Designing a nanobody against a MobA-like protein

The target is a bacterial MobA-like NTP transferase domain-containing protein, or possibly one domain of it. The site combines an exposed strand with neighbouring helices and loops.

Target sequence: MPTAALILAAGGSRRLGRPKQLEPWGGTTLLEHVVSLVRVMPVDEVWVVLGAESERILAGIDLGDAGIIENPEWEEGLASSLRVGLDALTRLSRAERVVIMMGDQPEVSPEVVARLLEAHRSGGRPVSIPKYRYTLGNPVVVDRSLWPRVMSLEGDEGAMRLWRAHPEWVNEVWFAEHPPRDVDTEADVIELRPRHPAG

Starting nanobody, 120 residues: QVQLQESGGGLVQPGGSLRLSCAASGSVFNLEQEGWYRQDPGKGRELVALILDHDPKVYAGSVKGRFTISRDNAKNTVYLEMSSLKPEDTAVYYCNAGQRTSENGSEEFWGQGTQVTVSS

The two are predicted to dock like this:
Amino acid sequence: MPTAALILAAGGSRRLGRPKQLEPWGGTTLLEHVVSLVRVMPVDEVWVVLGAESERILAGIDLGDAGIIENPEWEEGLASSLRVGLDALTRLSRAERVVIMMGDQPEVSPEVVARLLEAHRSGGRPVSIPKYRYTLGNPVVVDRSLWPRVMSLEGDEGAMRLWRAHPEWVNEVWFAEHPPRDVDTEADVIELRPRHPAG
Amino acid sequence: QVQLQESGGGLVQPGGSLRLSCAASGSVFNLEQEGWYRQDPGKGRELVALILDHDPKVYAGSVKGRFTISRDNAKNTVYLEMSSLKPEDTAVYYCNAGQRTSENGSEEFWGQGTQVTVSS
């Protein structure tokens, strides 16, 4: 069944003070690194949602054949990017499920996504969520039938509120790893940037 | 009910620029998407760029950073500014519009197409 990856990268990088998407990252940029990880995942399409500084970001990176969705309402919060992204996929993609990912999580694991998608296929539930030891996190797999419910979210609330209200939809898949960390501040950049280029 | 007319195609050298226009006429209210697809002979049409309700824009990865879509609401016209053109951009470019016809229904309209050729 066709699977799309939707990478959310529309935020304004307020705490960093510069577009995190363009942050140098092992010979490329942070966003290019995340996209390169997604390309080795078992997905058929890659879509990236941009918002803040989208013209500057597009001028400075190469995302290959990933589809680009520009969200002019990015300041309203994460839900606007989910809504705009899923609306575009609804109109333009034949995918029957989406893997929702964060563009600022450079530690996202292709192995975690592969195991998550396999468990999703066999589990018979419309949502699969990784549980990193004790913490639910990203990425999340959501069947097309539930995209309208995700599109109804508002503000900065993530989809977790929806999953808590509907535990019968959710297949929790356990992993021994720590959750992927966000890049939000200068300290995060220093801690997470690869020490060896091209690695 | 919606009629779409493209213009602006032609022959251009690699690295050149073109501006495509798509004028919409007829019952043009409540269009929920407008934009451009392109097609090589013997292949299906592929997305180039779209403007959706409330102005989100979508681009195929192959044209990102080189093509810009825009809309002039007063003229009911959508533009595609193409720059840094490559031989791979050679295709017939079709204007596309979707119009909501009911609560859950929509209808697609297509222009006749305009040829863009990028060649020395």

Numbering runs sequentially along each chain rather than by an antibody scheme, and residues are the binder's unless marked as the target's. All structures and binding changes here are computed, not measured in a laboratory.

In the starting model, Lys57 and Tyr59 of the CDR2 loop and framework Gly61 form backbone hydrogen bonds with target Glu70, Ile68 and Ala66, respectively. Nearby side chains meet a helical patch carrying target Val84, Ala88, Arg91 and Leu92. Each candidate is made from, and compared with, the running best, initially this starting design.

1. Q: Which label fits Leu50→Phe with Leu52→Lys: beneficial, detrimental or neutral? A: Strongly detrimental, by prediction, so neither is kept. Leu50 originally rests against target Leu92, and Leu52 against target Ala88 and Arg91. The candidate cannot be placed reliably on the target. Lysine may be repelled by the arginine, although the bulkier residue at 50 could also contribute.

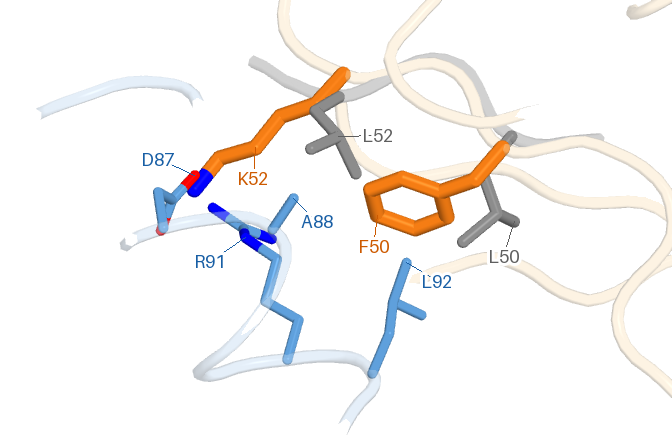
Leu50→Phe and Leu52→Lys overlaid on the earlier pose near target Ala88, Arg91 and Leu92, with old side chains gray, new ones orange and target residues blue. In every panel, a dashed line is a polar contact in that particular model; the discussion ignores those that don't recur across predictions.

2. Q: Could you tell me whether Val58→Phe with Tyr59→Phe makes a weaker binder? A: Yes, a far weaker one in the prediction, and both are dropped. Val58 sits against target Ile69 and Leu92, while Tyr59 lies on target Glu70. No dependable complex emerges. A ring may not fit the valine's space, or the tyrosine's hydroxyl may be missed.

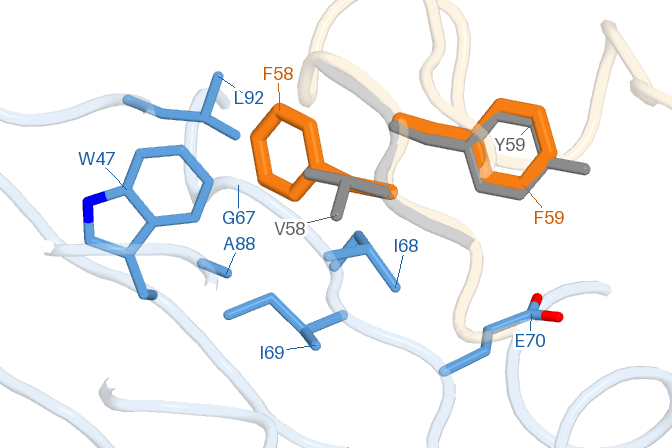
Val58→Phe and Tyr59→Phe overlaid on the earlier pose near target Ile68, Ile69, Glu70 and Leu92.

3. Q: Does Glu32→Tyr with Lys57→His strengthen the binder's hold? A: No, predicted binding gets much weaker, and the starting design stays. Glu32, in CDR1, has a backbone hydrogen bond to target Arg91, as Lys57 does to target Glu70. Such bonds can survive a change of side chain, so they do not explain why the candidate's placement becomes uncertain.

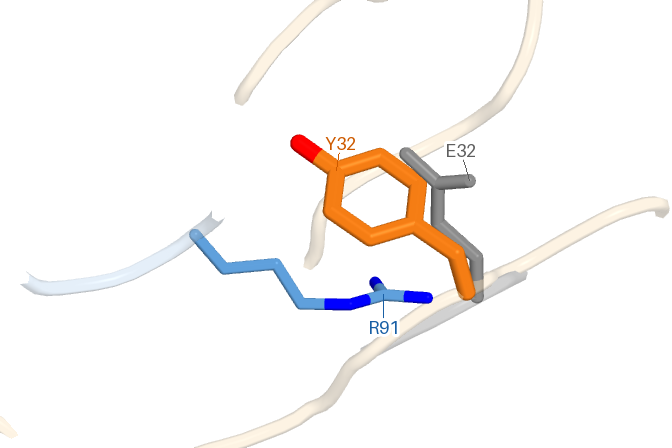
Glu32→Tyr overlaid on the earlier pose beside target Arg91.

4. Q: Should I expect Gln33→Tyr with Tyr59→Leu to leave binding intact, or change it? A: Expect a large change for the worse; neither carries forward. Gln33 only grazes target Arg91, whereas Tyr59 both pairs with the target strand and covers its Glu70. Leucine may be a poor substitute for that flat ring, but there is no trustworthy structure to check.

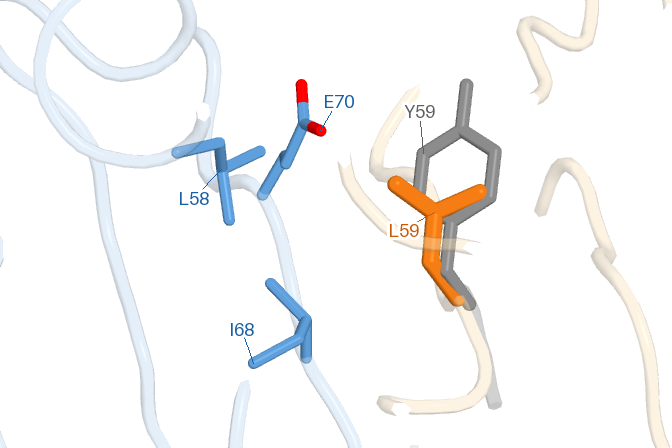
Tyr59→Leu with target Leu58, Ile68 and Glu70.

5. Q: How would you characterise the effect of Asp53→Tyr with Val58→Trp? A: Very unfavourable: modelled binding suffers badly, and the pair is discarded. The new contacts are unresolved. Tyrosine cannot reproduce Asp53's salt bridge to target Arg91, and tryptophan may crowd target Ile69 and Leu92 where valine fits. Either could account for the loss.

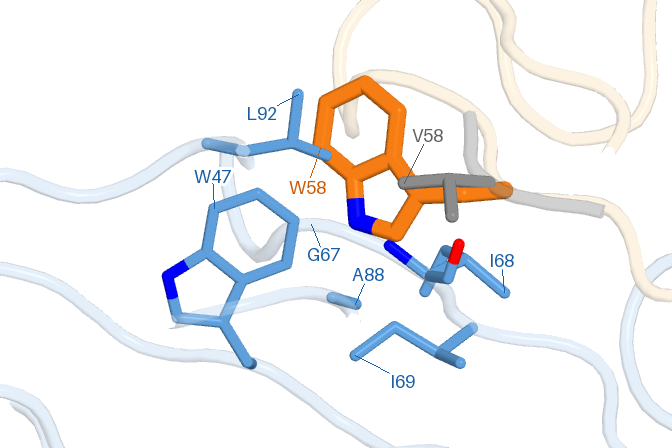
Val58→Trp overlaid on the earlier pose near target Trp47, Ile69 and Leu92.

6. Q: Is Leu52→Lys with Pro56→Arg beneficial, detrimental or neutral? A: Severely detrimental to computed binding, so the running best stands. Leu52 contacts target Ala88 and Arg91, and Pro56 nestles against target Pro72 and Val84. The candidate finds no convincing orientation, perhaps because long, positive side chains suit neither the nonpolar surface nor the nearby arginine.

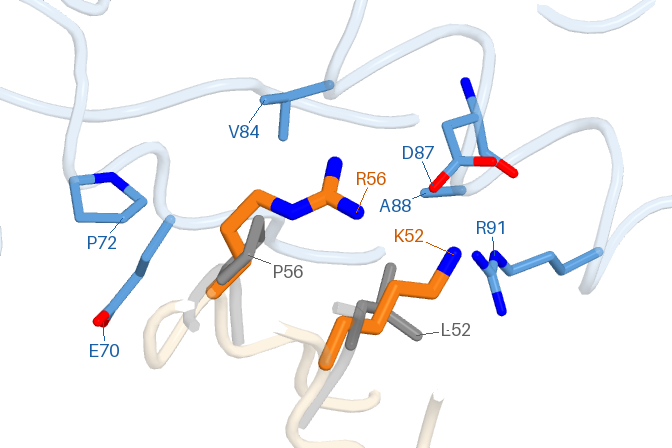
Leu52→Lys and Pro56→Arg overlaid on the earlier pose near target Pro72, Val84, Ala88 and Arg91.

7. Q: Might Gln33→Tyr with Pro56→Phe make this a weaker binder? A: Yes, it is predicted to be much weaker and is set aside. Aromatic rings replace a glutamine that brushes target Arg91 and a compact proline against target Pro72 and Val84. Crowding at 56 is plausible, though the resulting complex is too uncertain to show it.

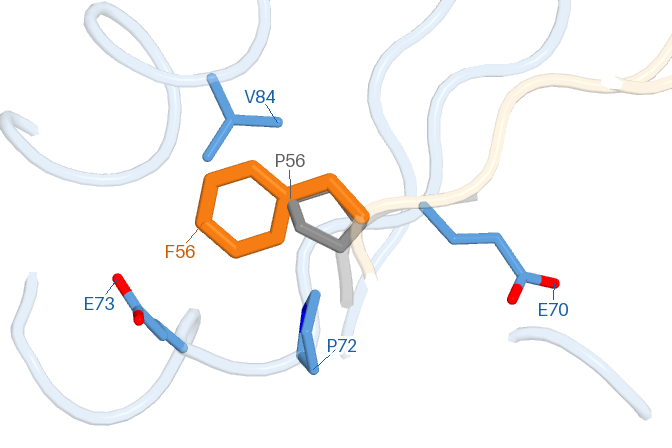
Pro56→Phe with target Glu70, Pro72, Glu73 and Val84.

8. Q: Does Gln33→Tyr with Glu108→Ser tighten the hold on the target? A: No, modelled binding gets weaker, and neither is retained. Tyr33 touches target Arg91 as lightly as glutamine does, and position 108, in CDR3, has no consistent contact either way. Elsewhere, target Arg91 loses its packing with Leu52 and its salt bridge with Asp53, while Lys64 loses a hydrogen bond to the backbone of target Ile61. The harm may therefore be indirect.

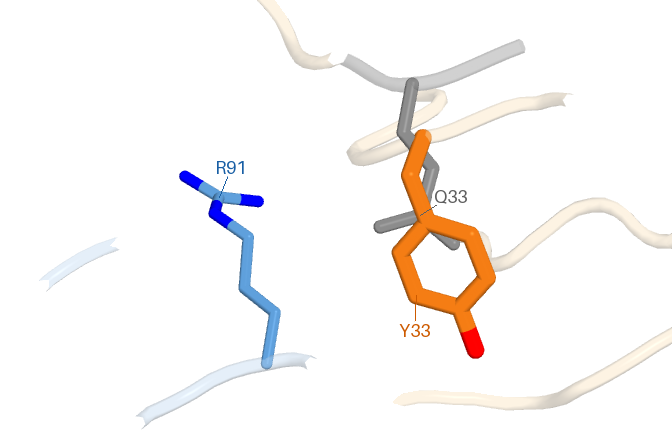
Gln33→Tyr beside target Arg91.

9. Q: Should Gln33→Ala with Tyr59→Ser leave binding intact, or change it? A: Change it, greatly for the worse in the prediction, so both are dropped. The smaller side chains yield no reliable binding arrangement. Removing Tyr59's ring from target Glu70 seems costlier than trimming Gln33, which scarcely reaches target Arg91, but the effects are not separated.

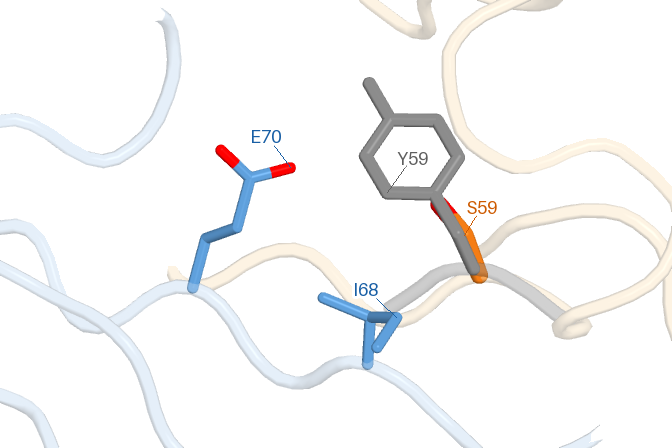
Tyr59→Ser with target Ile68 and Glu70.

10. Q: What is the effect of Pro56→His with Tyr59→Met? A: Unfavourable: predicted binding falls sharply, and the starting design remains. The pair alters packing against target Pro72 and Val84 and against target Glu70 at once. A larger polar ring at 56 and a flexible chain at 59 may fit less snugly, though their contacts cannot be established.

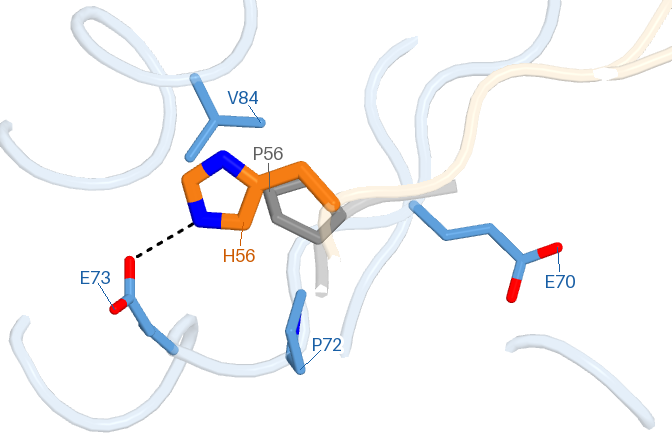
Pro56→His with target Glu70, Pro72, Glu73 and Val84.

11. Q: Beneficial, detrimental or neutral: which describes Pro56→Met with Lys57→Ser? A: Highly detrimental, as modelled, and neither is kept. Ser57 preserves the backbone bond with target Glu70. Met56 still meets target Val84 but exchanges target Pro72 for target Ile69 and Ala88. These reasonable-looking contacts do not explain so large a decline.

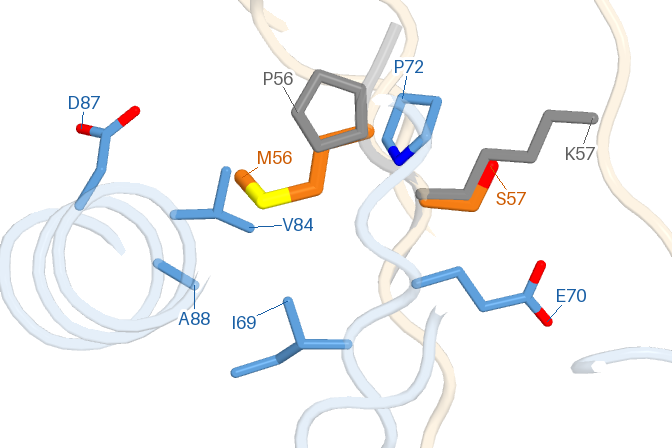
Pro56→Met and Lys57→Ser with target Ile69, Glu70, Pro72, Val84 and Ala88.

12. Q: Can you say whether Pro56→Lys with Lys57→Tyr weakens the binder? A: Yes, predicted binding is far weaker, leaving the running best unchanged. No credible placement is found. A charged chain replaces proline beside nonpolar target Pro72 and Val84, while position 57 loses its positive charge near target Glu70. Both could be costly.

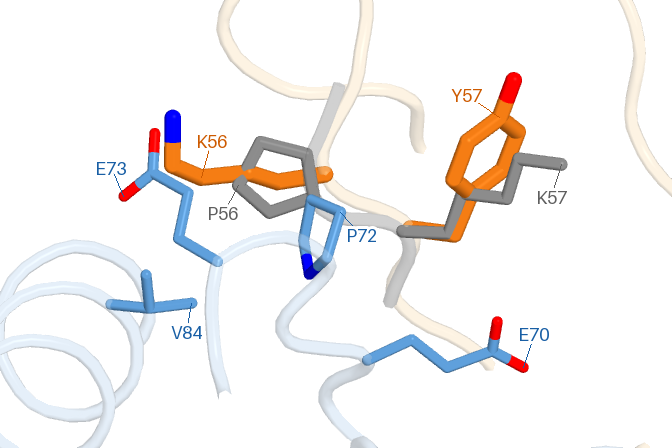
Pro56→Lys and Lys57→Tyr with target Glu70, Pro72, Glu73 and Val84.

13. Q: Does Asp53→Tyr with Lys57→Val strengthen binding? A: No, computed binding gets much weaker, and the pair is rejected. Valine could in principle keep Lys57's backbone bond to target Glu70, but tyrosine lacks the charge that pairs Asp53 with target Arg91. That makes the salt bridge a suspect, though the candidate's geometry is uncertain.

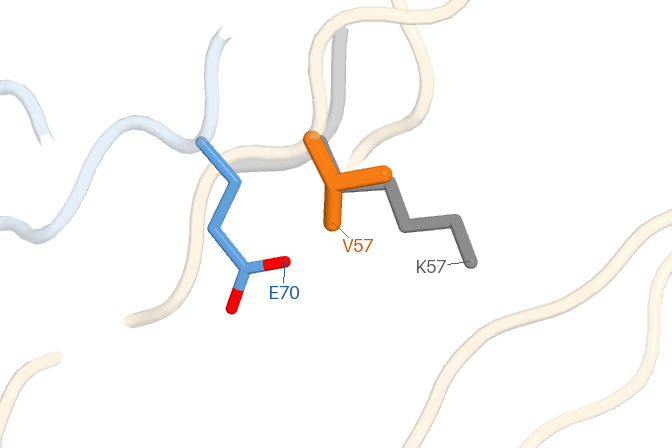
Lys57→Val beside target Glu70.

14. Q: Should I expect Pro56→Val with Gly105→Glu to preserve binding, or change it? A: Expect a change for the better; both mutations enter the running best. Proline contacts target Pro72 and Val84, whereas Val56 here rests on just the latter. Position 105, in CDR3, has no lasting contact before or after. Lys64 shifts its hydrogen bond from the backbone of target Ile61 to that of target Gly64, and its packing from target Asp62 to target Leu63. Small, nonpolar valine plausibly suits its patch, but neither mutation can be credited alone.

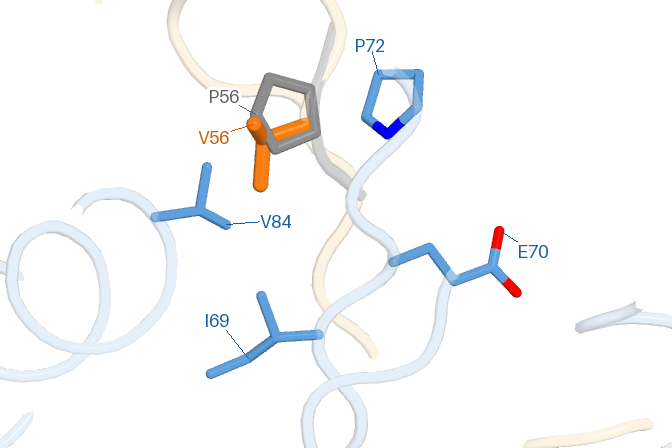
Pro56→Val with target Ile69, Glu70, Pro72 and Val84.

15. Q: How would you characterise Asp55→Met with Tyr59→Arg? A: Neutral: predicted binding is about the same, so neither is adopted. Asp55 hardly reaches target Pro72, while Met55 lies against target Pro72 and Glu73. Arg59 keeps the backbone bond to target Ile68 and replaces tyrosine's packing with salt bridges to target Glu55 and Glu70. Val56 and Lys57 also gain packing. However, Asp53 approaches the like charge of target Asp87, Val58 leaves target Trp47, and Lys64 loses its contacts with target Leu63 and Gly64. Gains and losses may cancel.

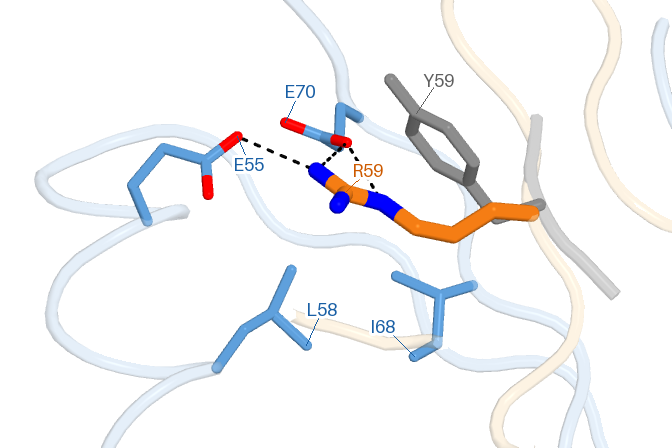
Tyr59→Arg with target Glu55, Leu58, Ile68 and Glu70.

16. Q: Which label suits Asp53→Val with Lys57→Phe: beneficial, detrimental or neutral? A: Detrimental in the prediction, and both are discarded. Phe57 maintains the backbone bond with target Glu70, but Val53 only skims target Asp87 and Arg91, with no salt bridge. Hydrogen bonds from Glu32 to target Arg91 and from Lys64 to target Gly64 also disappear. This again suggests that a negative charge at 53 is useful.

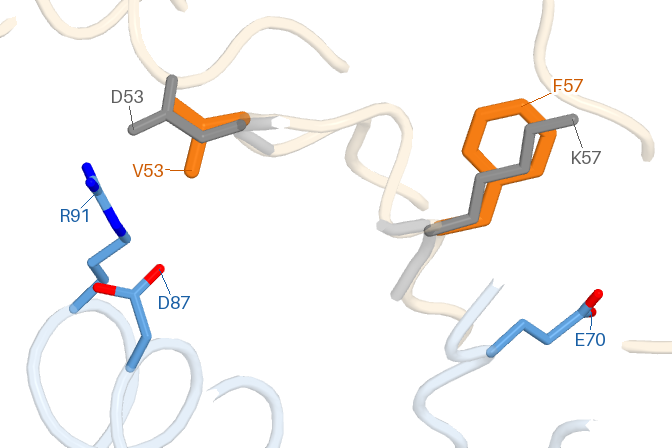
Asp53→Val and Lys57→Phe with target Glu70, Asp87 and Arg91.

17. Q: Could you tell me whether Glu32→Ile with Leu52→Phe makes a weaker binder? A: Not weaker; it is predicted to be stronger, and both join the running best. Ile32 keeps the backbone bond to target Arg91 but gives up the salt bridge Glu32 has with it by this stage. Phe52 retains leucine's contacts with target Ala88 and Arg91 and also reaches target Leu92. Lys64 loses its bond to target Gly64. Broader nonpolar coverage of the helix may outweigh these losses, although the mutations are not tested separately.

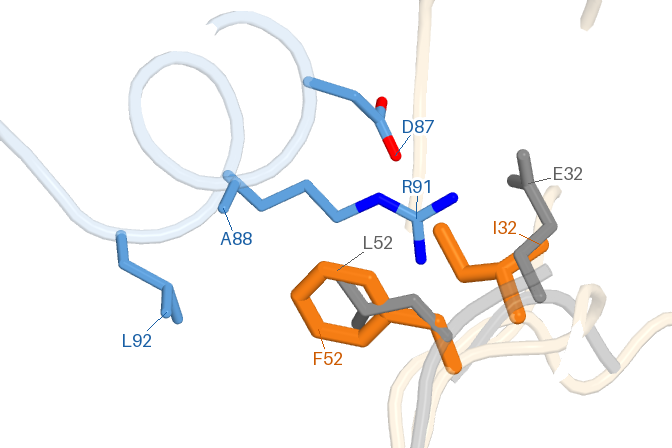
Glu32→Ile and Leu52→Phe with target Asp87, Ala88, Arg91 and Leu92.

18. Q: Does Val56→Tyr with Lys57→Phe strengthen the binder's hold? A: No, modelled binding gets weaker, so neither is kept. In the running best, Val56 touches target Pro72 and Val84. Tyr56 spreads over target Ile69, Val84, Asp87 and Ala88, hydrogen bonding to that aspartate and the alanine's backbone. Phe57 keeps its backbone bond and adds packing against target Glu70 and Pro72. Yet Phe52 loses target Ala88, suggesting that the tyrosine gains contacts at its neighbour's expense.

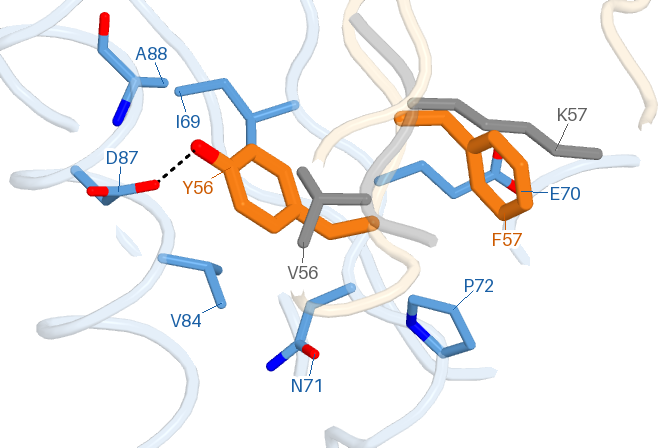
Val56→Tyr and Lys57→Phe with target Ile69, Glu70, Pro72, Val84, Asp87 and Ala88.

The overall best is candidate 17, carrying Glu32→Ile, Leu52→Phe, Pro56→Val and Gly105→Glu. It is predicted to bind far better than the starting design, with a confidently modelled interface.

Final sequence: QVQLQESGGGLVQPGGSLRLSCAASGSVFNLIQEGWYRQDPGKGRELVALIFDHDVKVYAGSVKGRFTISRDNAKNTVYLEMSSLKPEDTAVYYCNAGQRTSENESEEFWGQGTQVTVSS

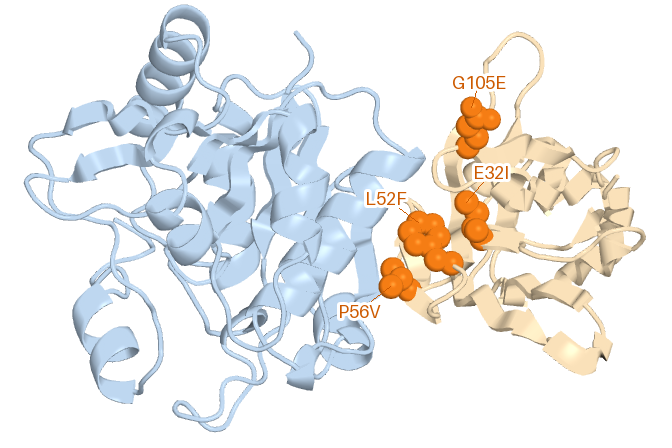
The whole final complex, with the target pale blue, the binder pale orange and side chains that differ from the start as orange spheres.

The predictions favour a binder that pairs its backbone with the target strand and adjoining loop through positions 57, 59 and 61, then covers the neighbouring nonpolar surface with suitably sized side chains. Leu50 meets target Leu92, Phe52 spans target Ala88, Arg91 and Leu92, Val56 sits against target Pro72 and Val84, and Val58 contacts target Trp47, Ile69 and Leu92. Framework Lys64 adds packing against target Leu58 and Ile68.

Among polar contacts, they favour engaging target Arg91 with an acidic residue at 53 and a backbone hydrogen bond from 32, while His54 bonds to target Asp87. Lysine at 57 and tyrosine at 59 remain the best-supported choices, though arginine at 59 is tolerated alongside Met55.

The predictions disfavour candidates with lysine at 52, an uncharged residue at 53, large side chains at 56 or aromatic rings at 58. Because the mutations come in pairs, each preference is an inference. Overall, they favour compact nonpolar residues at 56 and 58 and a broader one at 52, with the salt bridge and backbone pairing preserved.